# Reading a Nanobody Interface on an Imm1 Immunity Protein

The target was an Imm1 immunity protein from the bacterium Kutzneria, predicted to belong to a polymorphic toxin system; the chain studied may be one domain of a larger protein. Immunity proteins of this kind protect bacteria from toxins made by themselves or their kin.

Target sequence: MILNAVVDGQWRHARTPAEVSALLDQLVFGADPRRPSDLLLTEAPFDDFSDEQPAQVCRVAANPDAGFGALLWYLNDADSGFSVSYNPNPPLDDPWLASDPDTARYHDRFTAIPLDQTRAALQEFVAGGGTRPSNIQWVAGDFYGRITQVLAPTSSVHAA

The binder was a nanobody, a single antibody domain that reaches its target mainly through three loops, CDR1, CDR2 and CDR3.

Starting design: QVQLVESGGGLVQAGGSLRLSCAASGFTQLVYPRYWYRQAPGKEREWVAAIFWPGDNTEYADSVKGRFTISRDNAKNTVYLQMNSLKPEDTAVYYCYVRLHLGYWGQGTQVTVSA

Predicted complex (target, then binder):
């Protein structure tokens, strides 16, 4: 399996563990928060002209200065919906993680997780062959990083 | 290879209608957003409409809201722009655009609205 990701508007390909580690570090710790990246696993190097279609896609947005990232994971099919990273204790100041490179769309603040957890989740995505990482929390969302799952507000629990 | 081909442009009188088509090839996935942009002579290219997955999630620029409708036919991998109540200021080259993992543009189709 080859890890494919878009960096600075160009496809990159990583095969060896050292190449994978370097690429994941670049996607998280070297990120521009306005330029989310897609990660794909394929047998041959992937670009948008390839006939091979990956089974899963993971998109990462990261802000190294703020110390947070956000993840989108989905099956590359019509029916399965989207998972977004979830942090029940998000940063008070929204890190403004772009969910789309073409429009002013941003991840919900509650999708922002610490960079180390972002990096570790991407490592598990690669090691698991594209399966959704289990080392972070996920909720249902949309393609643009909005949470669509109904979450119980903690203030309603304490209303007395 | 990703290709986008626009058609349906032409000359029309103000108050008239046109329907643009954007046939896509080189991808089949529905998750990728589809867009219409336009560029009038001497102006920058501007966003007009978008259709997002899932369903009929659509957005429009204020200048076309209520007059233009974006839609898709997934079986034909084709996106449409129904343009009603056309005005001379709608005169432009209309482009379709898709954001896969990278962005792709069509070659454009001319729409001219005479007074």
């Amino acid at each position: 399996m080859i890890l494919n990701a878009v960096v600075d508007g160009q496809w990159r390909h990583a095969r060896t563990p050292a190449e994978v580690s370097a690429l994941l570090d670049q996607l998280v710790f070297g990120a521009d928060p306005r330029r989310p990246s897609d990660l794909l696993l394929t047998e041959a190097p992937f670009d948008d002209f390839s006939d091979e279609q990956p089974a899963q896609v993971c998109r990462v947005a990261a802000n190294p200065d703020a110390g947070f990232g956000a993840l989108l994971w989905y099956l590359n099919d019509a029916d399965s919906g989207f998972s977004v990273s979830y942090n029940p204790n998000p940063p008070l100041d929204d890190p403004w993680l772009a969910s789309d490179p073409d429009t002013a769309r941003y991840h919900d603040r509650f999708t922002a997780i610490p960079l180390d957890q972002t990096r570790a989740a991407l490592q598990e995505f690669v090691a698991g062959g594209g399966t959704r990482p289990s080392n972070i929390q996920w909720v249902a969302g949309d393609f643009y990083g909005r949470i669509t799952q109904v979450l119980a507000p903690t203030s309603s629990v304490h209303a007395a | 290879q990703v290709q986008l081909v626009e058609s349906g442009g032409g000359l029309v009188q103000a108050g008239g209608s046109l329907r643009l088509s954007c046939a896509a090839s080189g991808f089949t996935q529905l998750v990728y957003p589809r867009y219409w942009y336009r560029q009038a002579p001497g102006k920058e290219r501007e966003w007009v409409a978008a259709i997002f997955w899932p369903g009929d999630n659509t957005e429009y620029a204020d200048s076309v809201k209520g007059r233009f409708t974006i839609s898709r036919d997934n079986a034909k991998n084709t996106v449409y722009l129904q343009m009603n109540s056309l005005k001379p200021e709608d005169t432009a080259v209309y482009y379709c655009y898709v954001r896969l993992h990278l962005g792709y543009w069509g070659q454009g189709t001319q729409v001219t609205v005479s007074a």

Residues are numbered sequentially along each chain, not by an antibody scheme. Every structure here is modelled, and every verdict on binding is a prediction drawn from how a modelled interface scored; nothing was measured.

The site on the target combined strands and loops of varied character. One part was largely nonpolar, with Val6, Trp11, Leu40, Phe46 and Val57 around the acidic Asp38. Nearby lay Asp48 and Phe49. Elsewhere stood Pro101 and Asp102, the basic Arg105 and Arg146, and the aromatic Phe143 and Tyr144. Tyr74, Asn76 and Ala78 completed the surface.

In the starting model, the binder's CDR3 covered much of this ground. His101 sat in the nonpolar area, Leu102 touched Val6 and Gly9, Arg99 paired with Asp102, and Tyr104 met Asp48. CDR1 lay near Gln53, Tyr74, Asn76 and Phe143, while CDR2 reached Ala78, Tyr144 and Arg105.

Each round below compares a variant with the reference, the best design so far. Try to guess each outcome before reading on.

## 1. Q29F

The first mutation replaced Gln29 in the binder's CDR1 with phenylalanine. In the starting design, the first reference, Gln29 hydrogen-bonded to the target's Gln53 and lay against Asn76.

Predicted binding was essentially unchanged, and the reference stayed as it was. Phe29 still rested on Gln53 and Asn76 but without the hydrogen bond, and Val31 lost its contact with Tyr74. Added nonpolar surface may have offset the lost polar contact.

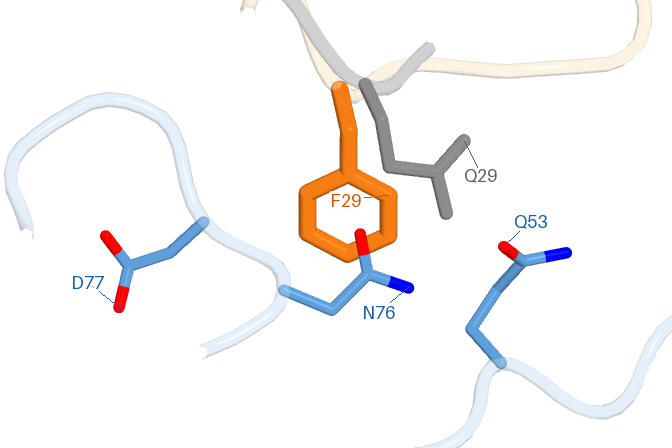
Close-up of Q29F near target residues Gln53, Asn76 and Asp77, with the old side chain in gray, the new one in orange and the target's residues in blue. Each close-up shows one of several predicted models, with close polar atoms joined by dashes; the discussion ignores those that don't recur across predictions.

## 2. H101N

This mutation put asparagine in place of His101 in CDR3. The histidine lay among the target's Trp11, Asp38, Leu40, Phe46 and Val57, and hydrogen-bonded to Asp38.

The change was predicted to diminish binding, so the reference was kept. The model gave no reliable placement for the variant, and its new contacts cannot be read. A likely reason is that asparagine, small and polar, filled this mostly nonpolar area less well than an aromatic ring.

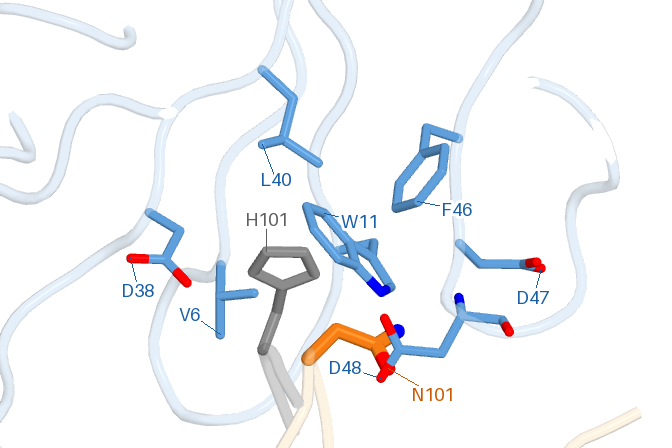
Close-up of H101N, laid onto the earlier design's pose, near target residues Trp11, Asp38, Leu40 and Phe46.

## 3. F52D

Here Phe52 in CDR2, which lay against the target's Tyr144, became aspartate.

The mutation was predicted to be tolerated, with the reference again unchanged. Asp52 still touched Tyr144. Around it, the binder's Val2 met Phe49, Tyr35 met Asp102 and Glu59 rested on Arg105, while Val31 let go of Tyr74. Swapping a large ring for a small charged group with so little effect suggests that this position was not demanding.

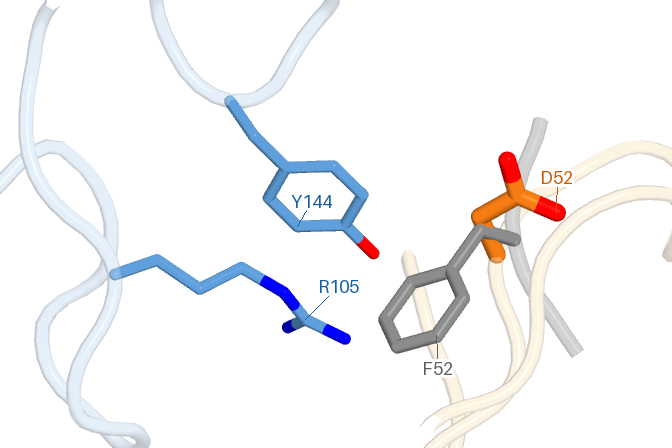
Close-up of F52D near target residues Arg105 and Tyr144.

## 4. V31I

The next mutation lengthened a CDR1 side chain, turning Val31 into isoleucine. Val31 sat against the target's Tyr74.

The modelled interaction became neither clearly stronger nor clearly weaker, and valine remained in the reference. Ile31 kept the contact with Tyr74, while elsewhere Val2 touched Phe49 and His101 touched Asp48. Both side chains are nonpolar and similar in size, which probably explains the small effect.

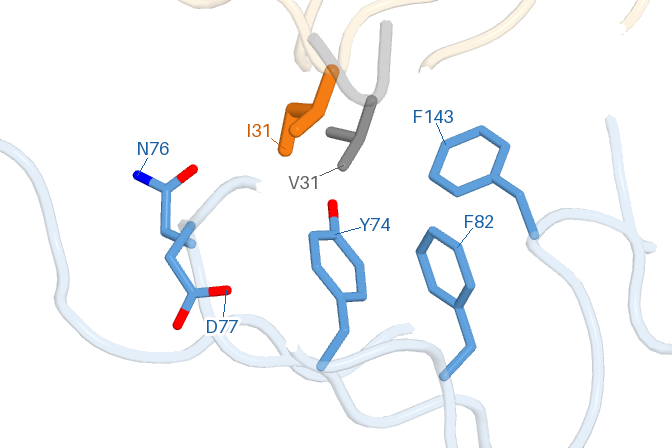
Close-up of V31I near target residues Tyr74, Asn76, Phe82 and Phe143.

## 5. G26Y/W53M/Y104L

Three mutations came together. Gly26 in CDR1, which had no lasting contact with the target, became tyrosine. Trp53 in CDR2, which rested on Ala78, became methionine. Tyr104 in CDR3, which hydrogen-bonded to Asp48 and lay against it, became leucine.

The combination weakened the modelled interaction and was not carried forward. Tyr26 found no steady partner, Met53 only grazed Phe143, and Leu104 lost Asp48, although Leu102 gained contact with Trp11. Leucine cannot form a side-chain hydrogen bond, so the loss at Asp48 may have contributed, but the three effects cannot be separated.

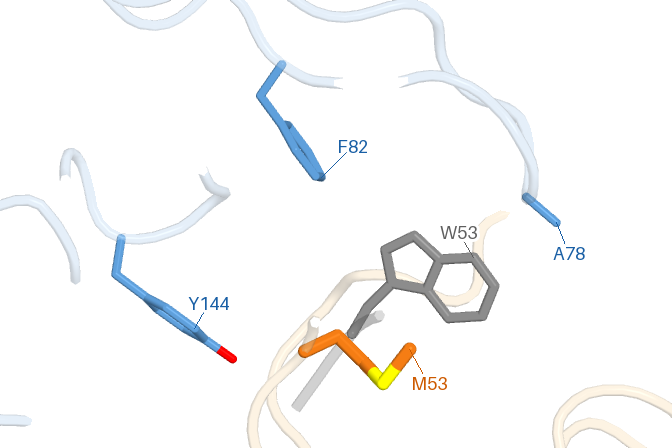
Close-up of W53M near target residues Ala78, Phe82 and Tyr144.

## 6. R99E

This mutation reversed a charge in CDR3, with glutamate replacing Arg99. The arginine formed a salt bridge with the target's Asp102 and also lay against Pro101.

Predicted binding was reduced, and Arg99 stayed. Glu99 kept Pro101 but now placed a negative charge close to that of Asp102. Tyr32 gained a hydrogen bond to Tyr74 and contact with Phe143, and Leu102 reached Trp11; Trp53 lost Ala78 and His101 lost Val57. Repulsion between like charges is the likely reason for the decline.

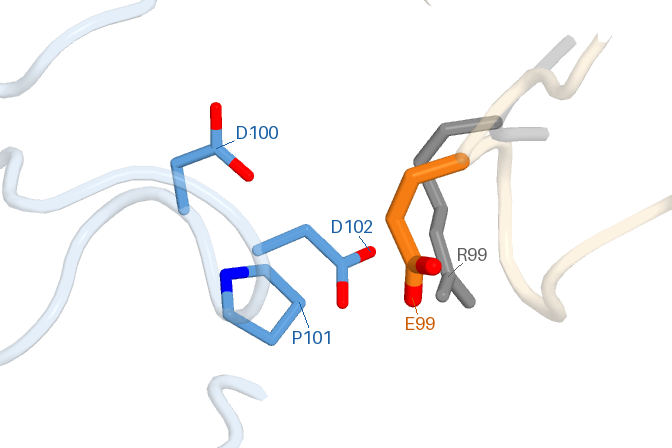
Close-up of R99E near target residues Asp100, Pro101 and Asp102.

## 7. L102W

In this round Leu102 of CDR3, which nestled against the target's Val6 and Gly9, became tryptophan.

The mutation was predicted to be damaging, and the reference did not change. No dependable pose emerged for the variant, so its contacts remain unknown. Tryptophan is also nonpolar but much bulkier, so lack of room is a plausible explanation.

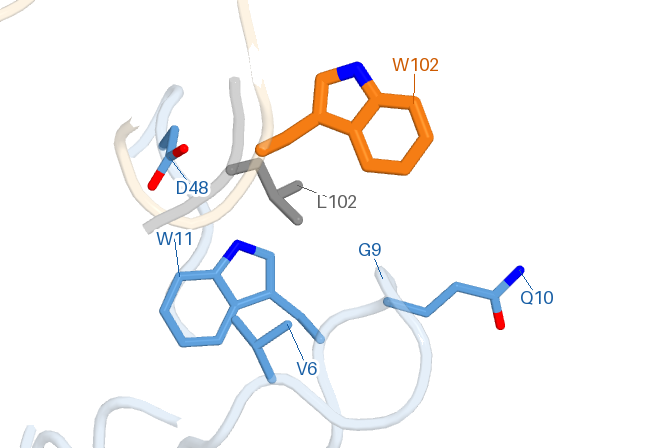
Close-up of L102W, laid onto the earlier design's pose, near target residues Val6, Gly9, Trp11 and Asp48.

## 8. R99K

Position 99 changed again, this time to lysine. The reference still had Arg99, with its salt bridge to Asp102 and its contact with Pro101.

Predicted binding held level, and arginine was retained. Lys99 made only light contact with Asp100, Pro101, Asp102 and Phe143, and Gln29 lost its hydrogen bond to Gln53. Lysine keeps the positive charge that glutamate reversed, which probably suits this acidic spot even without a close salt bridge in the model.

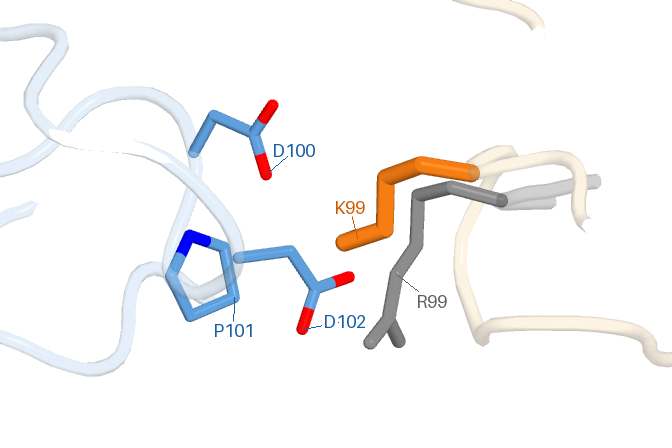
Close-up of R99K near target residues Asp100, Pro101 and Asp102.

## 9. Y35H

This mutation changed Tyr35, at the end of CDR1, to histidine. The tyrosine made only slight contact with the target's Asp100, Asp102, Thr103 and Tyr144.

The mutation was predicted to boost binding, and the Y35H design became the new reference. His35 itself touched Asp102 and Thr103 only lightly, but the whole pose shifted. Phe52 gained Thr103 and Leu102 gained Trp11, while Gln29 lost Gln53, Val31 lost Tyr74 and Trp53 lost Ala78. The smaller side chain may have allowed the binder to settle differently.

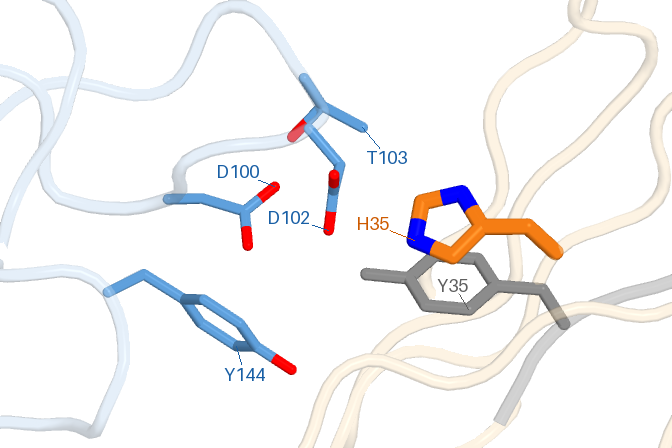
Close-up of Y35H near target residues Asp100, Asp102, Thr103 and Tyr144.

## 10. Y32F/F52L/Y104K

Three mutations were made on the Y35H reference. Tyr32 in CDR1, which lay against Phe143, became phenylalanine. Phe52 in CDR2, which touched Thr103, Arg105 and Tyr144, became leucine. Tyr104 in CDR3, hydrogen-bonded to Asp48 and resting on it and Phe49, became lysine.

The modelled interaction became far weaker, and the reference stood. The model offered no trustworthy pose, so no new contacts can be described. The contacts therefore cannot show which mutation mattered most.

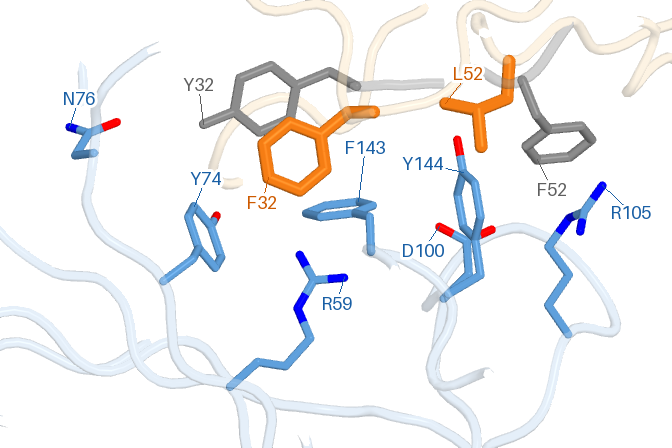
Close-up of Y32F and F52L, laid onto the earlier design's pose, near target residues Arg105, Phe143 and Tyr144.

## 11. Y32W/H35L/N57D

This set changed Tyr32, which lay against Phe143, to tryptophan; His35, which lightly touched Asp102 and Thr103, to leucine; and Asn57 in CDR2, which hydrogen-bonded to Arg105, to aspartate.

Together they were predicted to be tolerated, without displacing the reference. Trp32 still covered Phe143, Leu35 kept the same light contacts, and Asp57 formed salt bridges with Arg105 and Arg146. Opposite charges suit each other there, yet the set as a whole brought no predicted gain.

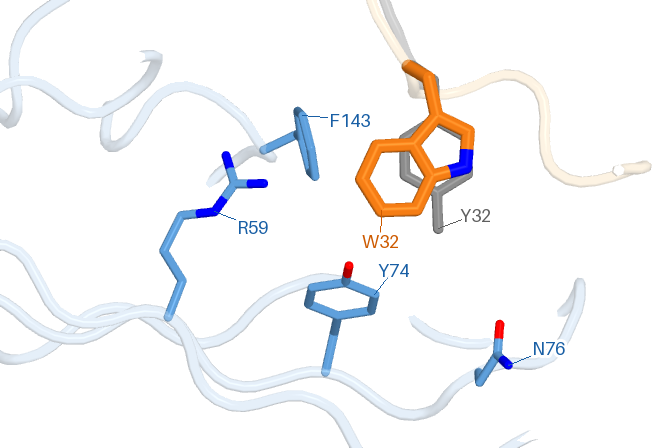
Close-up of Y32W near target residues Tyr74, Asn76 and Phe143.

## 12. H101F

Position 101 changed once more, from histidine to phenylalanine. In the reference, His101 lay against Trp11, Asp38, Leu40 and Val57, with a hydrogen bond to Asp38.

Predicted binding improved, and H101F joined Y35H in the new reference. Phe101 gave up the hydrogen bond but kept the surrounding contacts and added Phe46. The backbones of Leu30 and Val31 also hydrogen-bonded to Asp79. A nonpolar ring probably suits this largely nonpolar area better than histidine.

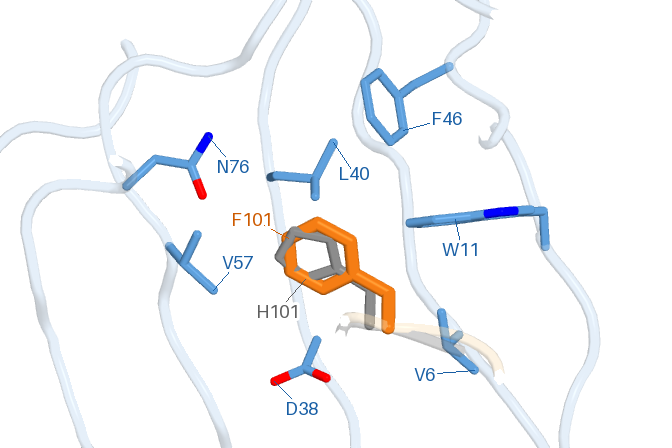
Close-up of H101F near target residues Trp11, Asp38, Leu40, Phe46 and Val57.

## 13. Q29F/P33V/F52V

Three mutations were combined. Gln29, now only skimming Asn76, Asp77 and Asp79, became phenylalanine. Pro33 in CDR1, which lay against Tyr144, became valine. Phe52, in contact with Thr103, Arg105 and Tyr144, also became valine.

The combination was predicted to be advantageous, and all three mutations entered the reference. The pose shifted. Phe29 lay against Pro54, Val57, Tyr74 and Asn76, with a backbone hydrogen bond to Gln53; Val33 met Phe143, and Val52 met Phe143 and Tyr144. Val2 reached Phe49, Thr28 hydrogen-bonded to Gln53, and Leu30's backbone exchanged Asp79 for Asn76. Val31's backbone hydrogen bonds to Asp79 and Tyr144 disappeared. More nonpolar contact may have helped, but the credit cannot be divided.

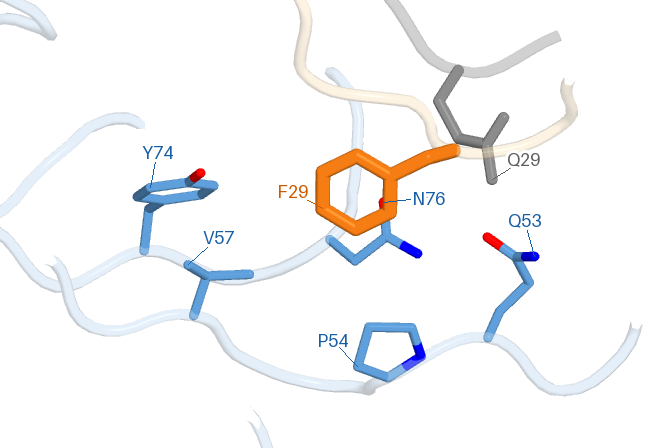
Close-up of Q29F, with the old binder laid onto the new pose, near target residues Gln53, Pro54, Val57, Tyr74 and Asn76.

## 14. F29S/L30R/L100I

This round changed Phe29, with the contacts just described, to serine; Leu30, which touched Asn76 and hydrogen-bonded to it through its backbone, to arginine; and Leu100 in CDR3, which lay against Asp48, to isoleucine.

Predicted binding was about the same, and none of the three was adopted. Ser29 turned to Asp48, hydrogen-bonding to its backbone. Arg30 hydrogen-bonded to Asn76, including its backbone, and Ile100 stayed on Asp48. Thr28 lost Gln53, and Val31 lost Phe82 and Phe143. New polar contacts may have balanced the lost nonpolar ones.

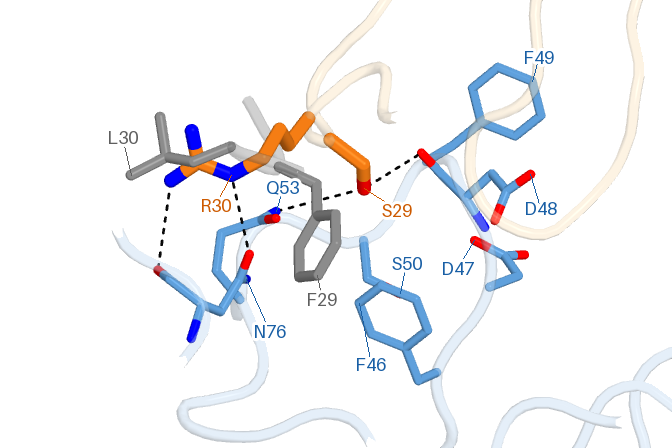
Close-up of F29S and L30R near target residues Asp48, Phe49, Gln53 and Asn76.

## 15. F29L

A single mutation now turned Phe29 into leucine. In the reference, Phe29 still lay against Pro54, Val57, Tyr74 and Asn76, with its backbone hydrogen-bonded to Gln53.

The modelled interaction grew stronger, and leucine was carried forward. Yet Leu29 made only faint contact with Gln53 and Asn76. Leu30's backbone lost its hydrogen bond to Asn76, and Phe101 and Leu102 moved off Asp48. These contacts do not explain the gain.

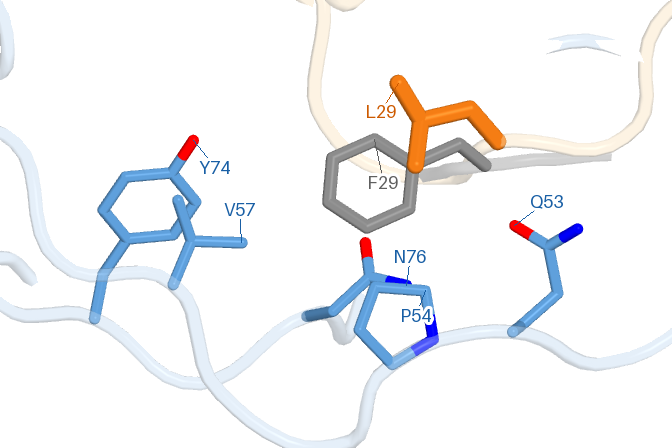
Close-up of F29L near target residues Gln53, Pro54, Val57, Tyr74 and Asn76.

## 16. L100I

This mutation tested isoleucine at position 100 by itself. Leu100 lay against the target's Asp48.

It was predicted to diminish binding, so leucine remained. Ile100 kept Asp48, and Phe101 and Leu102 touched that residue as well. The contacts offer no explanation. The two side chains are equally nonpolar and differ mainly in shape.

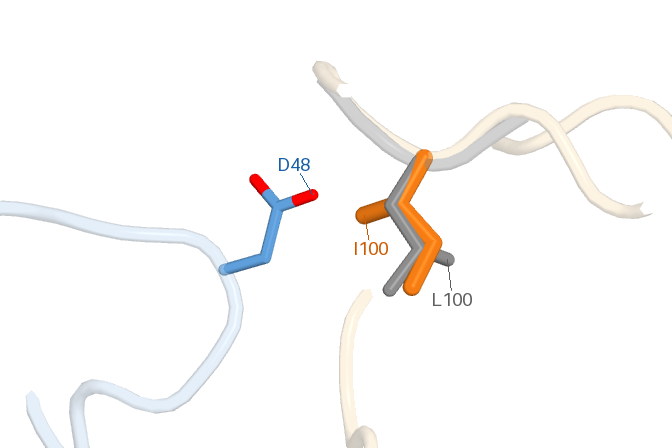
Close-up of L100I near target residue Asp48.

## 17. L30R/N57D/L100I

The set changed Leu30, which lay against Asn76 and Asp77, to arginine; Asn57, which made slight contact with Asp142 and Tyr144, to aspartate; and Leu100, resting on Asp48, to isoleucine.

Predicted binding was reduced, and the reference was kept. Arg30 and Ile100 held their predecessors' contacts, and Phe101 touched Asp48, but Asp57 now sat near the like charge of Asp142. That repulsion may have contributed, though L100I alone had already been predicted to be harmful in this same reference.

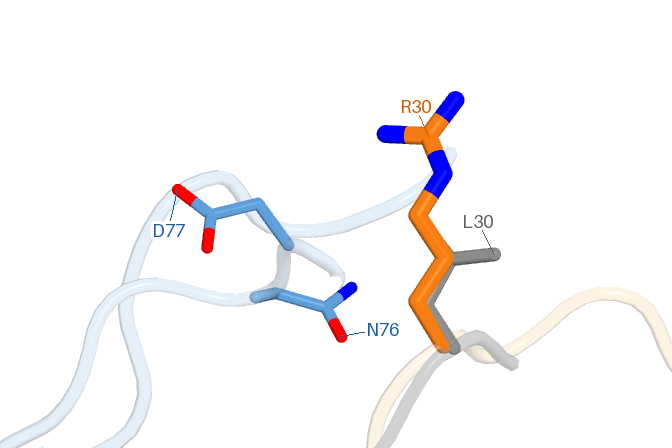
Close-up of L30R near target residues Asn76 and Asp77.

## The final design

The best design was the one reached with F29L. It differed from the start by Q29L, P33V, Y35H, F52V and H101F, and its predicted binding was far stronger than the starting design's.

Final design: QVQLVESGGGLVQAGGSLRLSCAASGFTLLVYVRHWYRQAPGKEREWVAAIVWPGDNTEYADSVKGRFTISRDNAKNTVYLQMNSLKPEDTAVYYCYVRLFLGYWGQGTQVTVSA

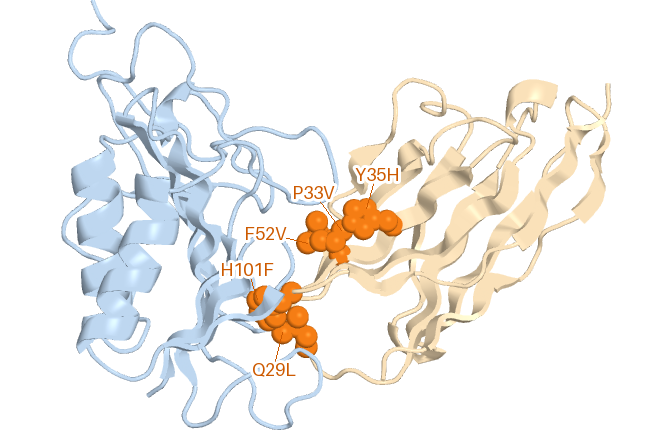
The whole final complex, with the target in pale blue, the binder in pale orange and the side chains that differ from the start as orange spheres.

## What this target wants from a binder

The predictions favor a CDR3 that anchors the interface. Position 101 calls for a large nonpolar ring among Trp11, Leu40, Phe46 and Val57: phenylalanine outranked histidine, and asparagine fell behind it. At position 102, leucine suits Val6, Gly9 and Trp11, while tryptophan was predicted to be damaging. Position 99 needs a positive charge near Asp102; arginine and lysine ranked alike, and glutamate is to be avoided. Tyr104 is best kept against Asp48 and Phe49, although its replacements were tried only within combinations. Leu100 is the safer choice, since isoleucine alone was unfavorable, even if one combination containing it was tolerated.

CDR1 and CDR2 left more freedom. Position 35 favored histidine over tyrosine, and leucine was tolerated there alongside other changes. Position 29 favored leucine in the final setting, for reasons the contacts do not reveal. Position 31 accepts a medium-sized nonpolar side chain. Position 52 tolerated aspartate, and valine there belonged to a successful combination, as did valine at 33; neither valine was tested alone. Aspartate at 57 can meet Arg105 and Arg146, but in another pose it faced Asp142, so its value remains uncertain.

The broad lesson is to match nonpolar bulk to the nonpolar area, set positive charge against the target's aspartates, and avoid both like charges and oversized side chains in places that are already well filled.